Nanobody replacements against an Xcc1710-like domain

A glutamate on a strand, flanked by hydrophobic side chains, was the most distinctive residue of this site on the Xcc1710-like domain-containing protein from a Gammaproteobacteria bacterium. Beside the strand lay a helix bearing a phenylalanine, and loops rich in charged residues. The binder was a 119-residue nanobody, numbered here sequentially along its chain. All structures were computed, as was every judgment of whether a change strengthened, weakened or maintained binding.

Target sequence: MGLMEAGRTTANLIRSYGAGELRIGAAVHTTPICVGASLLAPLRTPQPLALDFDELAPLLEPKPELVIIGWAGGQFFLPAAQRAWFFERRIGVETMELGAACRTYNVLVQDGREVRALLFPSRPPSAGDDARL

Starting nanobody: QVQLVESGGGLVQAGGSLRLSCAASGITSSILIMGWYRQAPGKERELVAGISVLFGTTYYADSVKGRFTISRDNAKNTVYLQMNSLKPEDTAVYYCAATLRGELDKQYWGQGTQVTVSS

Predicted structure:
Amino acid sequence: MGLMEAGRTTANLIRSYGAGELRIGAAVHTTPICVGASLLAPLRTPQPLALDFDELAPLLEPKPELVIIGWAGGQFFLPAAQRAWFFERRIGVETMELGAACRTYNVLVQDGREVRALLFPSRPPSAGDDARL
Amino acid sequence: QVQLVESGGGLVQAGGSLRLSCAASGITSSILIMGWYRQAPGKERELVAGISVLFGTTYYADSVKGRFTISRDNAKNTVYLQMNSLKPEDTAVYYCAATLRGELDKQYWGQGTQVTVSS
Repeated sequence: MGLMEAGRTTANLIRSYGAGELRIGAAVHTTPICVGASLLAPLRTPQPLALDFDELAPLLEPKPELVIIGWAGGQFFLPAAQRAWFFERRIGVETMELGAACRTYNVLVQDGREVRALLFPSRPPSAGDDARL
Repeated sequence: QVQLVESGGGLVQAGGSLRLSCAASGITSSILIMGWYRQAPGKERELVAGISVLFGTTYYADSVKGRFTISRDNAKNTVYLQMNSLKPEDTAVYYCAATLRGELDKQYWGQGTQVTVSS
């Protein structure tokens, strides 16, 4: 999967989410992704409690001011080791349900903020309710 | 121009409590992260607790988890560290730090406050 280059003011806004799908630009994604204004890449990690930092670290270059993690599985807390990774690198990190993550990401990207969203559109262990933007 | 001012340090017996405060002033942009670091004599400065400002996600080093609590005043650029069940190993200079939007490669530091835990 290649990264798609786009303009910072218009790139990679999340147009809708729900039913295991994320619409970003003209594309639909059904697996976890890392998205920012200039970056869109799949994640092999199936759920947010076991982030693979070897996979993730190159996707956070250049360093963002904030990483937002959204999961369709609902409320969750990152394990302490994962939080340590972000705080030791002085990267803000916030976790929330998928819809909130998508809306927050869109607002911040449109404000010109350097953010990355890690979005997990499906949850094997629970059924999430869907919302459309 | 940006200043971080710590207060609340001091001498306390083992098992006691202290509350540190850090007030940020001269801030003209958003604070992204605030945190507490400590440095004991002969050791490197270590991150003890942190808070991501947007929604308040926190981090604690294993050595303080369950004993220390970081919190933030929602209306102010002030962060607190409540330190309970203090141990002699917690003796260190405690530093407040902040990372600001637009200055991701820079971290602002307070001057530090001494915490001494006697056995």

In the starting model, that target glutamate, E94, formed hydrogen bonds with CDR2 residues S52 and L54 through T57. Target F87 lay against binder I33, L47, S52 and Y59, while CDR3 reached target K63, E65, R90 and R113. A script chose the replacements, and each mutant was compared with the baseline, the best design up to that point, which began as the starting nanobody.

The mutant with G56L in CDR2 and K106R in CDR3 ranked far lower than the baseline. It could not be placed reliably on the target, so its new contacts were unknown. G56 had bonded to target E94 through its backbone, while K106 had only grazed target R90. Glycine can adopt backbone angles that are costly for leucine, so a distorted CDR2 seemed a plausible cause, although the lysine replacement could have contributed.

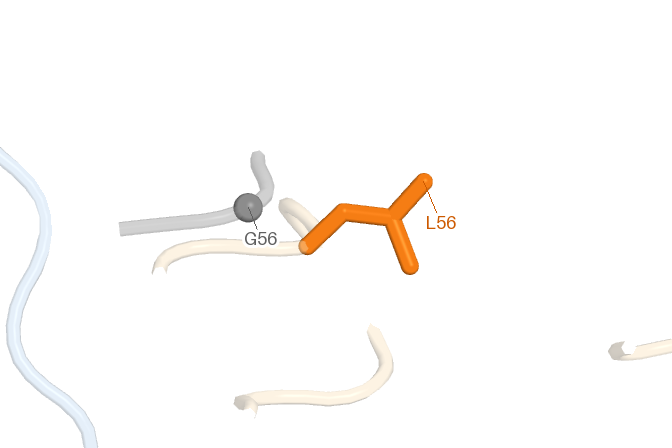
G56L is shown with no target residue near enough to draw, in close-up colours of gray for the old side chain, orange for the new and blue for the target. Dashes in these pictures mark polar contacts in a single prediction; the text follows the consensus of the predictions, so the two can differ.

T58Y in CDR2, paired with R101Q in CDR3, was much inferior by the score. The binding arrangement became uncertain. T58 had made a backbone hydrogen bond to target R83, and R101 had formed a salt bridge with target E65 while lying against the like-charged target R113. Glutamine would give up the salt bridge, and tyrosine would add considerable bulk near the helix.

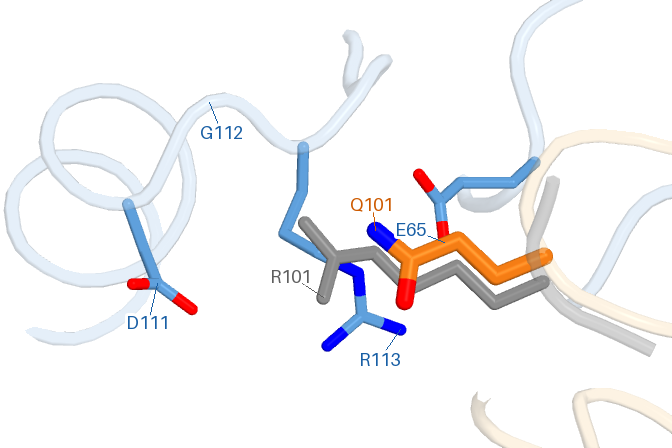
R101Q is shown with target E65, D111, G112 and R113.

Combining F55A in CDR2 with R101L also gave a far lower rank. No dependable complex emerged. The ring of F55 had rested on target E94, M96 and T104, a surface that the methyl group of alanine could hardly cover. Leucine at 101 could not pair with target E65, so the mutant may have lost both a nonpolar and an ionic contact.

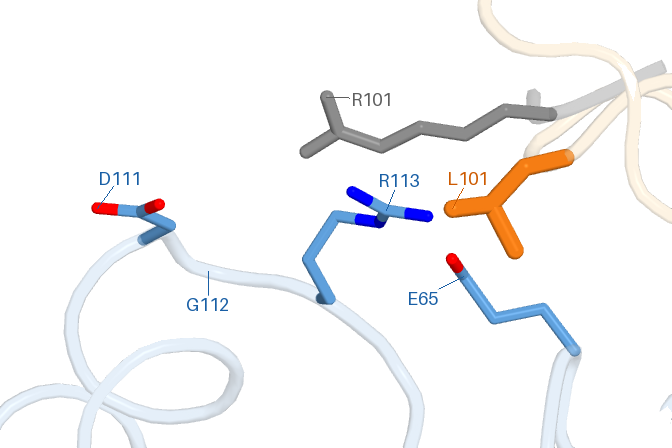
R101L, laid onto the baseline pose, is shown with target E65, D111, G112 and R113.

R101K and L104F, both in CDR3, produced a mutant that was far inferior by the score. Its position on the target was unresolved. L104 had nestled against target K63 and E65, with backbone hydrogen bonds to target K63 and R90. Lysine preserved the charge at 101 but lacked the reach and flat guanidinium group of arginine, and phenylalanine may have fitted the target loop poorly. Keeping the charge was not enough in this combination.

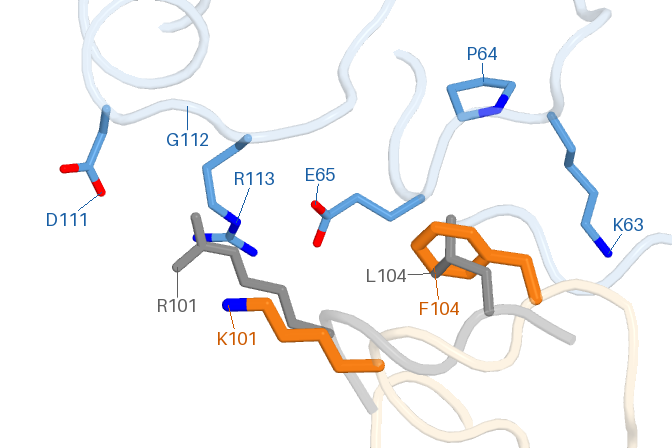
L104F and R101K are shown with target K63, P64, E65, D111, G112 and R113.

With T57P and Y59S in CDR2, the nanobody ranked far lower. The model offered no trustworthy new contacts. T57 had bonded to the backbone of target V93 and, through both side chain and backbone, to target E94. Proline has neither a hydroxyl nor a backbone NH to donate. Serine at 59 also removed a ring that had covered target R83, A84 and F87, which probably left the helix less well covered.

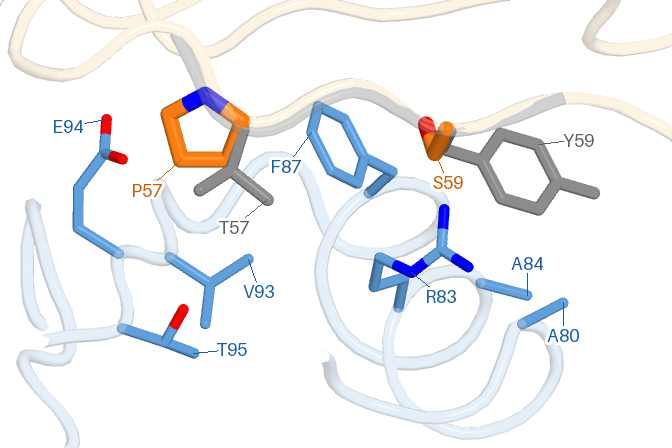
Y59S and T57P, laid onto the baseline pose, are shown with target A80, R83, A84, F87, V93, E94 and T95.

T57H together with L104D was inferior by a wide margin. Again the complex was poorly defined. Histidine may have been too large to reproduce the threonine's close hydrogen bonds to target V93 and E94. Aspartate at 104 put a negative charge where leucine had touched target E65, inviting repulsion despite the nearby target K63.

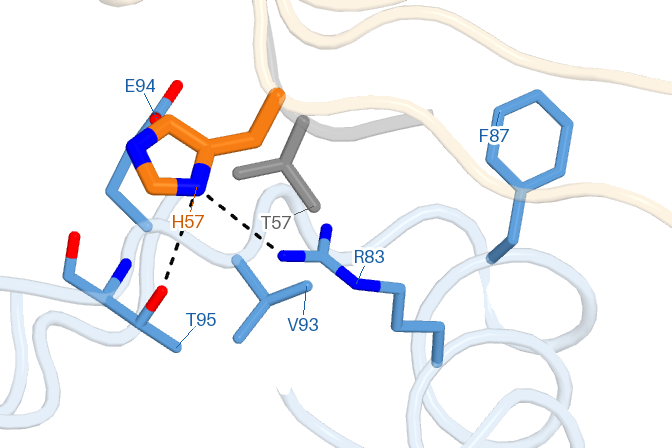
T57H is shown with target R83, F87, V93, E94 and T95.

The mutant carrying G56A and L104A ranked well below the baseline, a large drop. It had no well-defined docking position. Even one added methyl group might have strained the CDR2 backbone that bonded to target E94, while alanine at 104 removed most of the side chain that met target K63 and E65. Either could have been responsible.

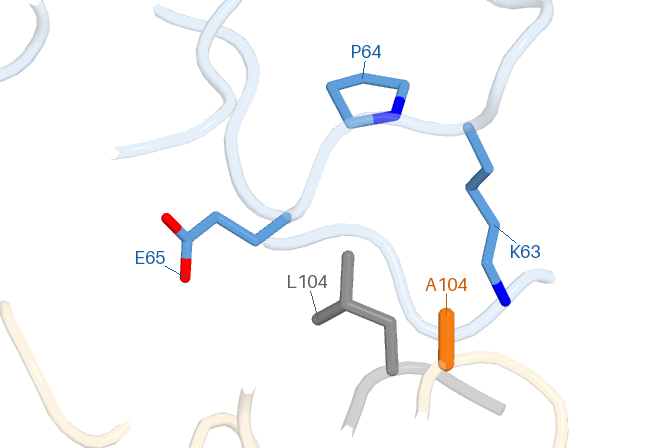
L104A is shown with target K63, P64 and E65.

G50F and L54H, both in CDR2, proved far inferior by the score. The model could not settle on a placement. G50 had been at the edge of contact with target F87, so a new ring there may have crowded the interface. L54 had leaned on target E94 and bonded to it through the backbone, and how histidine affected this could not be told.

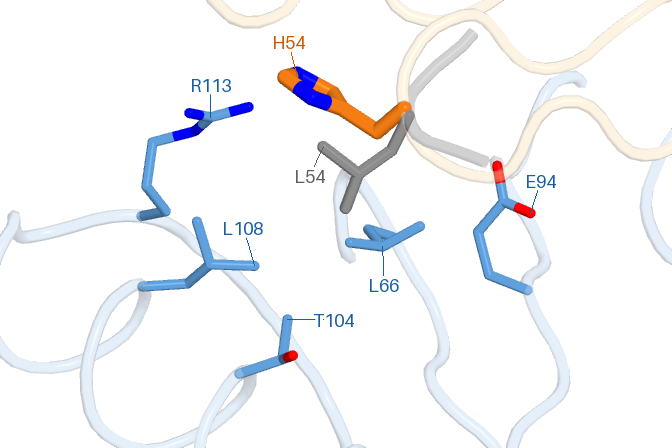
L54H, laid onto the baseline pose, is shown with target L66, E94, T104, L108 and R113.

The mutant with L54E and T57S in CDR2 ranked higher and became the baseline. E54 exchanged the leucine's contacts with target E94 for a salt bridge to target R113, though it also came near the like-charged target E65. The smaller S57 kept hydrogen bonds to target E94 and the backbone of V93, but lost the threonine's nonpolar contact with V93 and its backbone bond to E94. Elsewhere, binder F55 gained contact with target L66 and lost its own backbone bond to E94, and binder S52 drew away from target F87 and V93. The new ion pair may have outweighed these losses, but neither replacement was tested alone.

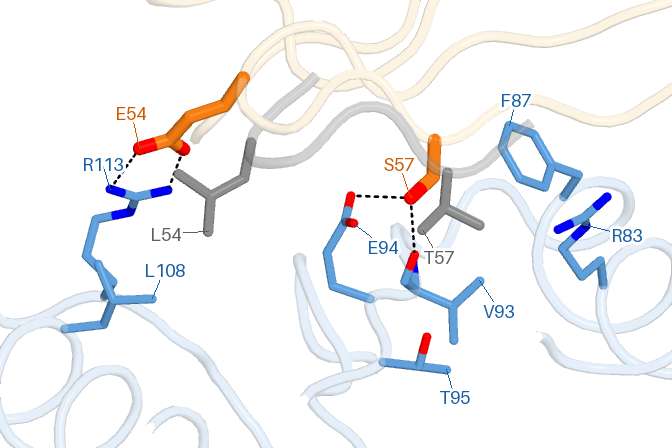
T57S and L54E are shown with target R83, F87, V93, E94, T95, L108 and R113.

Adding I51K in CDR2 and L104W to this baseline lowered the rank sharply. No reliable bound structure was obtained. I51 had scarcely reached target F87, but this position usually faces into the nanobody fold, where a charge would be costly. Tryptophan may have been too large for the space that L104 occupied against target K63, P64 and E65.

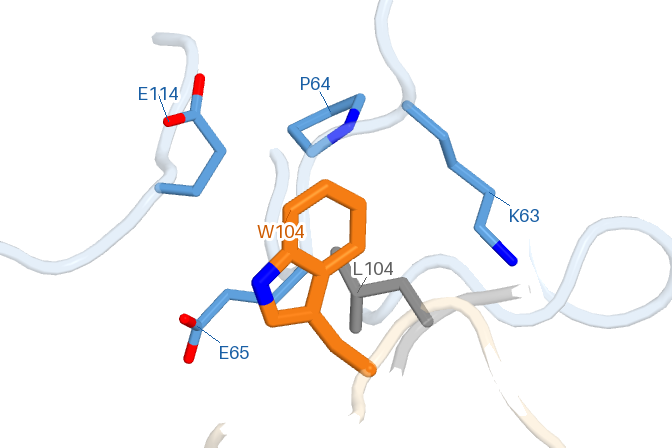
L104W is shown with target K63, P64, E65 and E114.

By the score, F55H with R101Q was far inferior. Its contacts could not be assigned with confidence. Histidine offered a smaller, more polar ring where F55 had lain on target L66 and E94, and glutamine again removed the charge that paired with target E65. Both changes plausibly weakened the predicted binding.

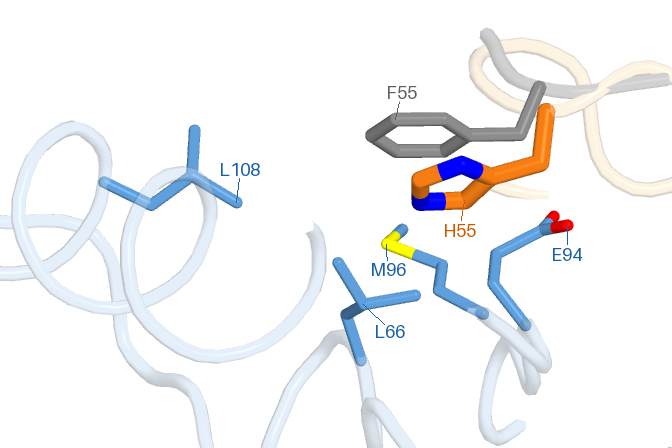
F55H, laid onto the baseline pose, is shown with target L66, E94, M96 and L108.

L32V in CDR1, combined with the reversion S57T, ranked lower. V32 still touched target E65, as leucine had, and T57 made the same hydrogen bonds as serine to target E94 and the backbone of V93. The contacts did not explain the decline.

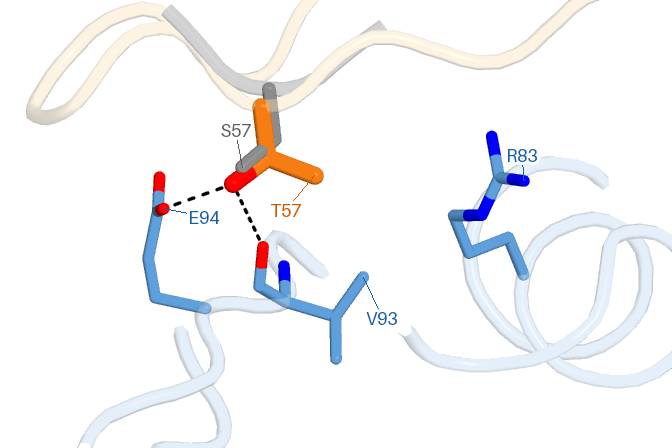
S57T is shown with target R83, V93 and E94.

S52N in CDR2 and D105Y in CDR3 gave a mutant that was superior by the score, and both were carried into the baseline. N52 lost the serine's hydrogen bond to target E94 and only brushed its target neighbours. D105 had been on the fringe of target K63 and R90, whereas Y105 lay against K63 and formed hydrogen bonds to its backbone and to target E61. A tyrosine ring suits the long aliphatic stem of lysine, and its hydroxyl can donate to a carboxylate. This made Y105 the likelier source of the gain, though its effect was not isolated.

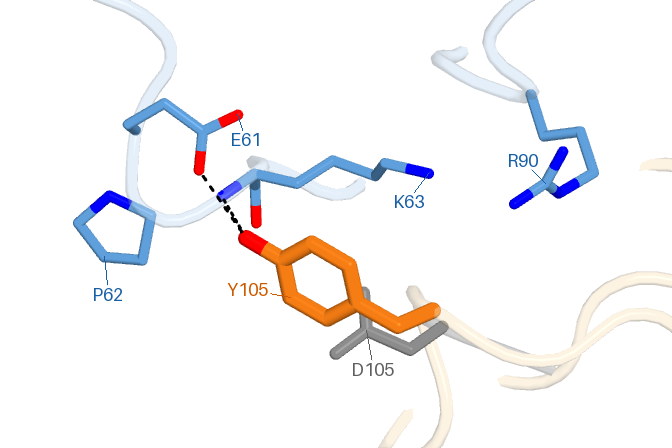
D105Y is shown with target E61, P62, K63 and R90.

The CDR3 pair Y105K and Q107L ranked far lower. K105 made no lasting contact with the target, forfeiting the tyrosine's interactions with target E61 and K63, while L107 lay against target R90 much as glutamine had. The loss at 105 seemed the more probable cause, since a flexible, positive side chain was a poor substitute for a ring beside target K63.

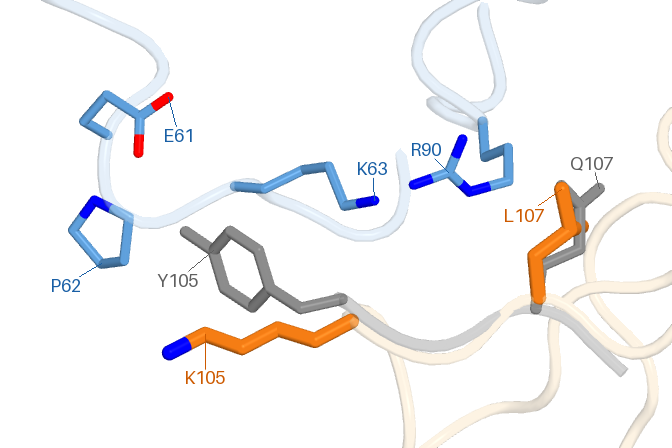
Y105K and Q107L are shown with target E61, P62, K63 and R90.

E54D with R101S was markedly inferior by the score, a large decline. D54 retained the salt bridge to target R113, but S101 lost its contact with R113 and hardly reached target E65. Binder L47 also parted from target E88, and binder S57 lost its bond to the backbone of target V93. The missing salt bridge at 101 was a likely contributor, although the shorter acid at 54 may have shifted CDR2.

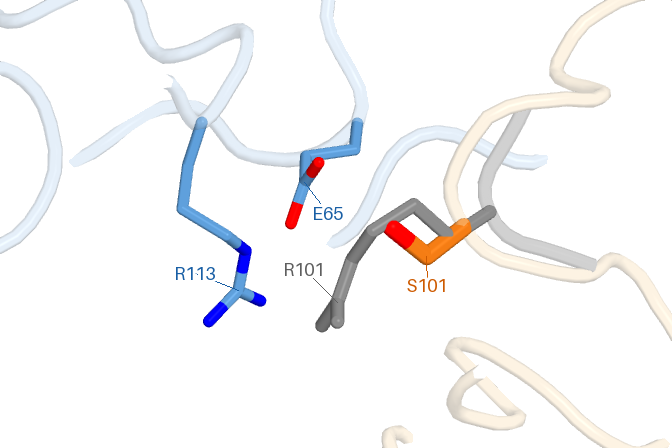
R101S is shown with target E65 and R113.

The mutant with L32I and F55R ranked far lower than the baseline. Its mode of binding was left uncertain. Isoleucine changed the branching of a residue that had touched target E65. Arginine might have paired with target E94, but it also put a charge where a ring had met the hydrophobic target L66, which may have cost more.

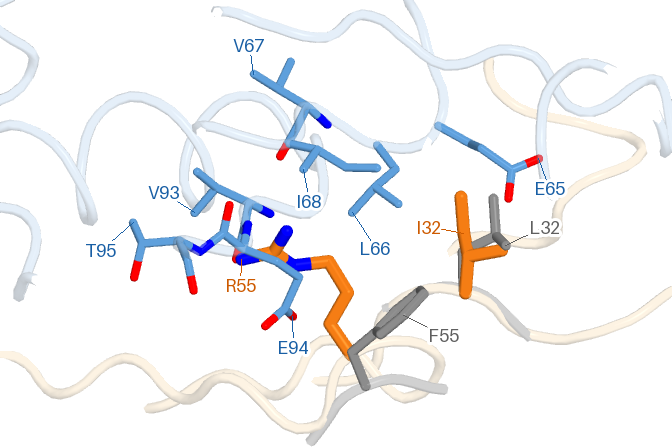
F55R and L32I, laid onto the baseline pose, are shown with target E65, L66, V67, I68, V93, E94 and T95.

The best design overall carried S52N, L54E, T57S and D105Y. It ranked far higher than the starting nanobody, and its interface was predicted with confidence.

Final nanobody: QVQLVESGGGLVQAGGSLRLSCAASGITSSILIMGWYRQAPGKERELVAGINVEFGSTYYADSVKGRFTISRDNAKNTVYLQMNSLKPEDTAVYYCAATLRGELYKQYWGQGTQVTVSS

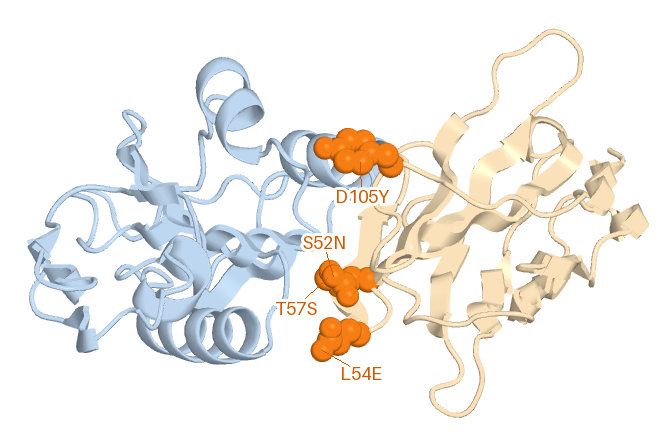
The whole final complex is shown with the target in pale blue, the binder in pale orange and the side chains that differ from the start as orange spheres.

Since replacements always came in pairs, the preferences at single positions remained inferences. Along the target strand, the predictions favored a small hydroxyl side chain at binder position 57 for target V93 and E94, glycine at 56, and phenylalanine at 55 against target L66. Binder I33, L47 and Y59 supplied hydrophobic cover for target F87. At the charged loops, the favored arrangement had glutamate at 54 facing target R113, arginine at 101 facing target E65, leucine at 32 beside E65, and leucine at 104 with tyrosine at 105 against the target segment from E61 to E65. The predictions argued against bulk at 50, 56 and 57, proline at 57, a positive charge at 51, 55 or 105, loss of the ring at 59, and any of the tested departures from F55, R101 or L104.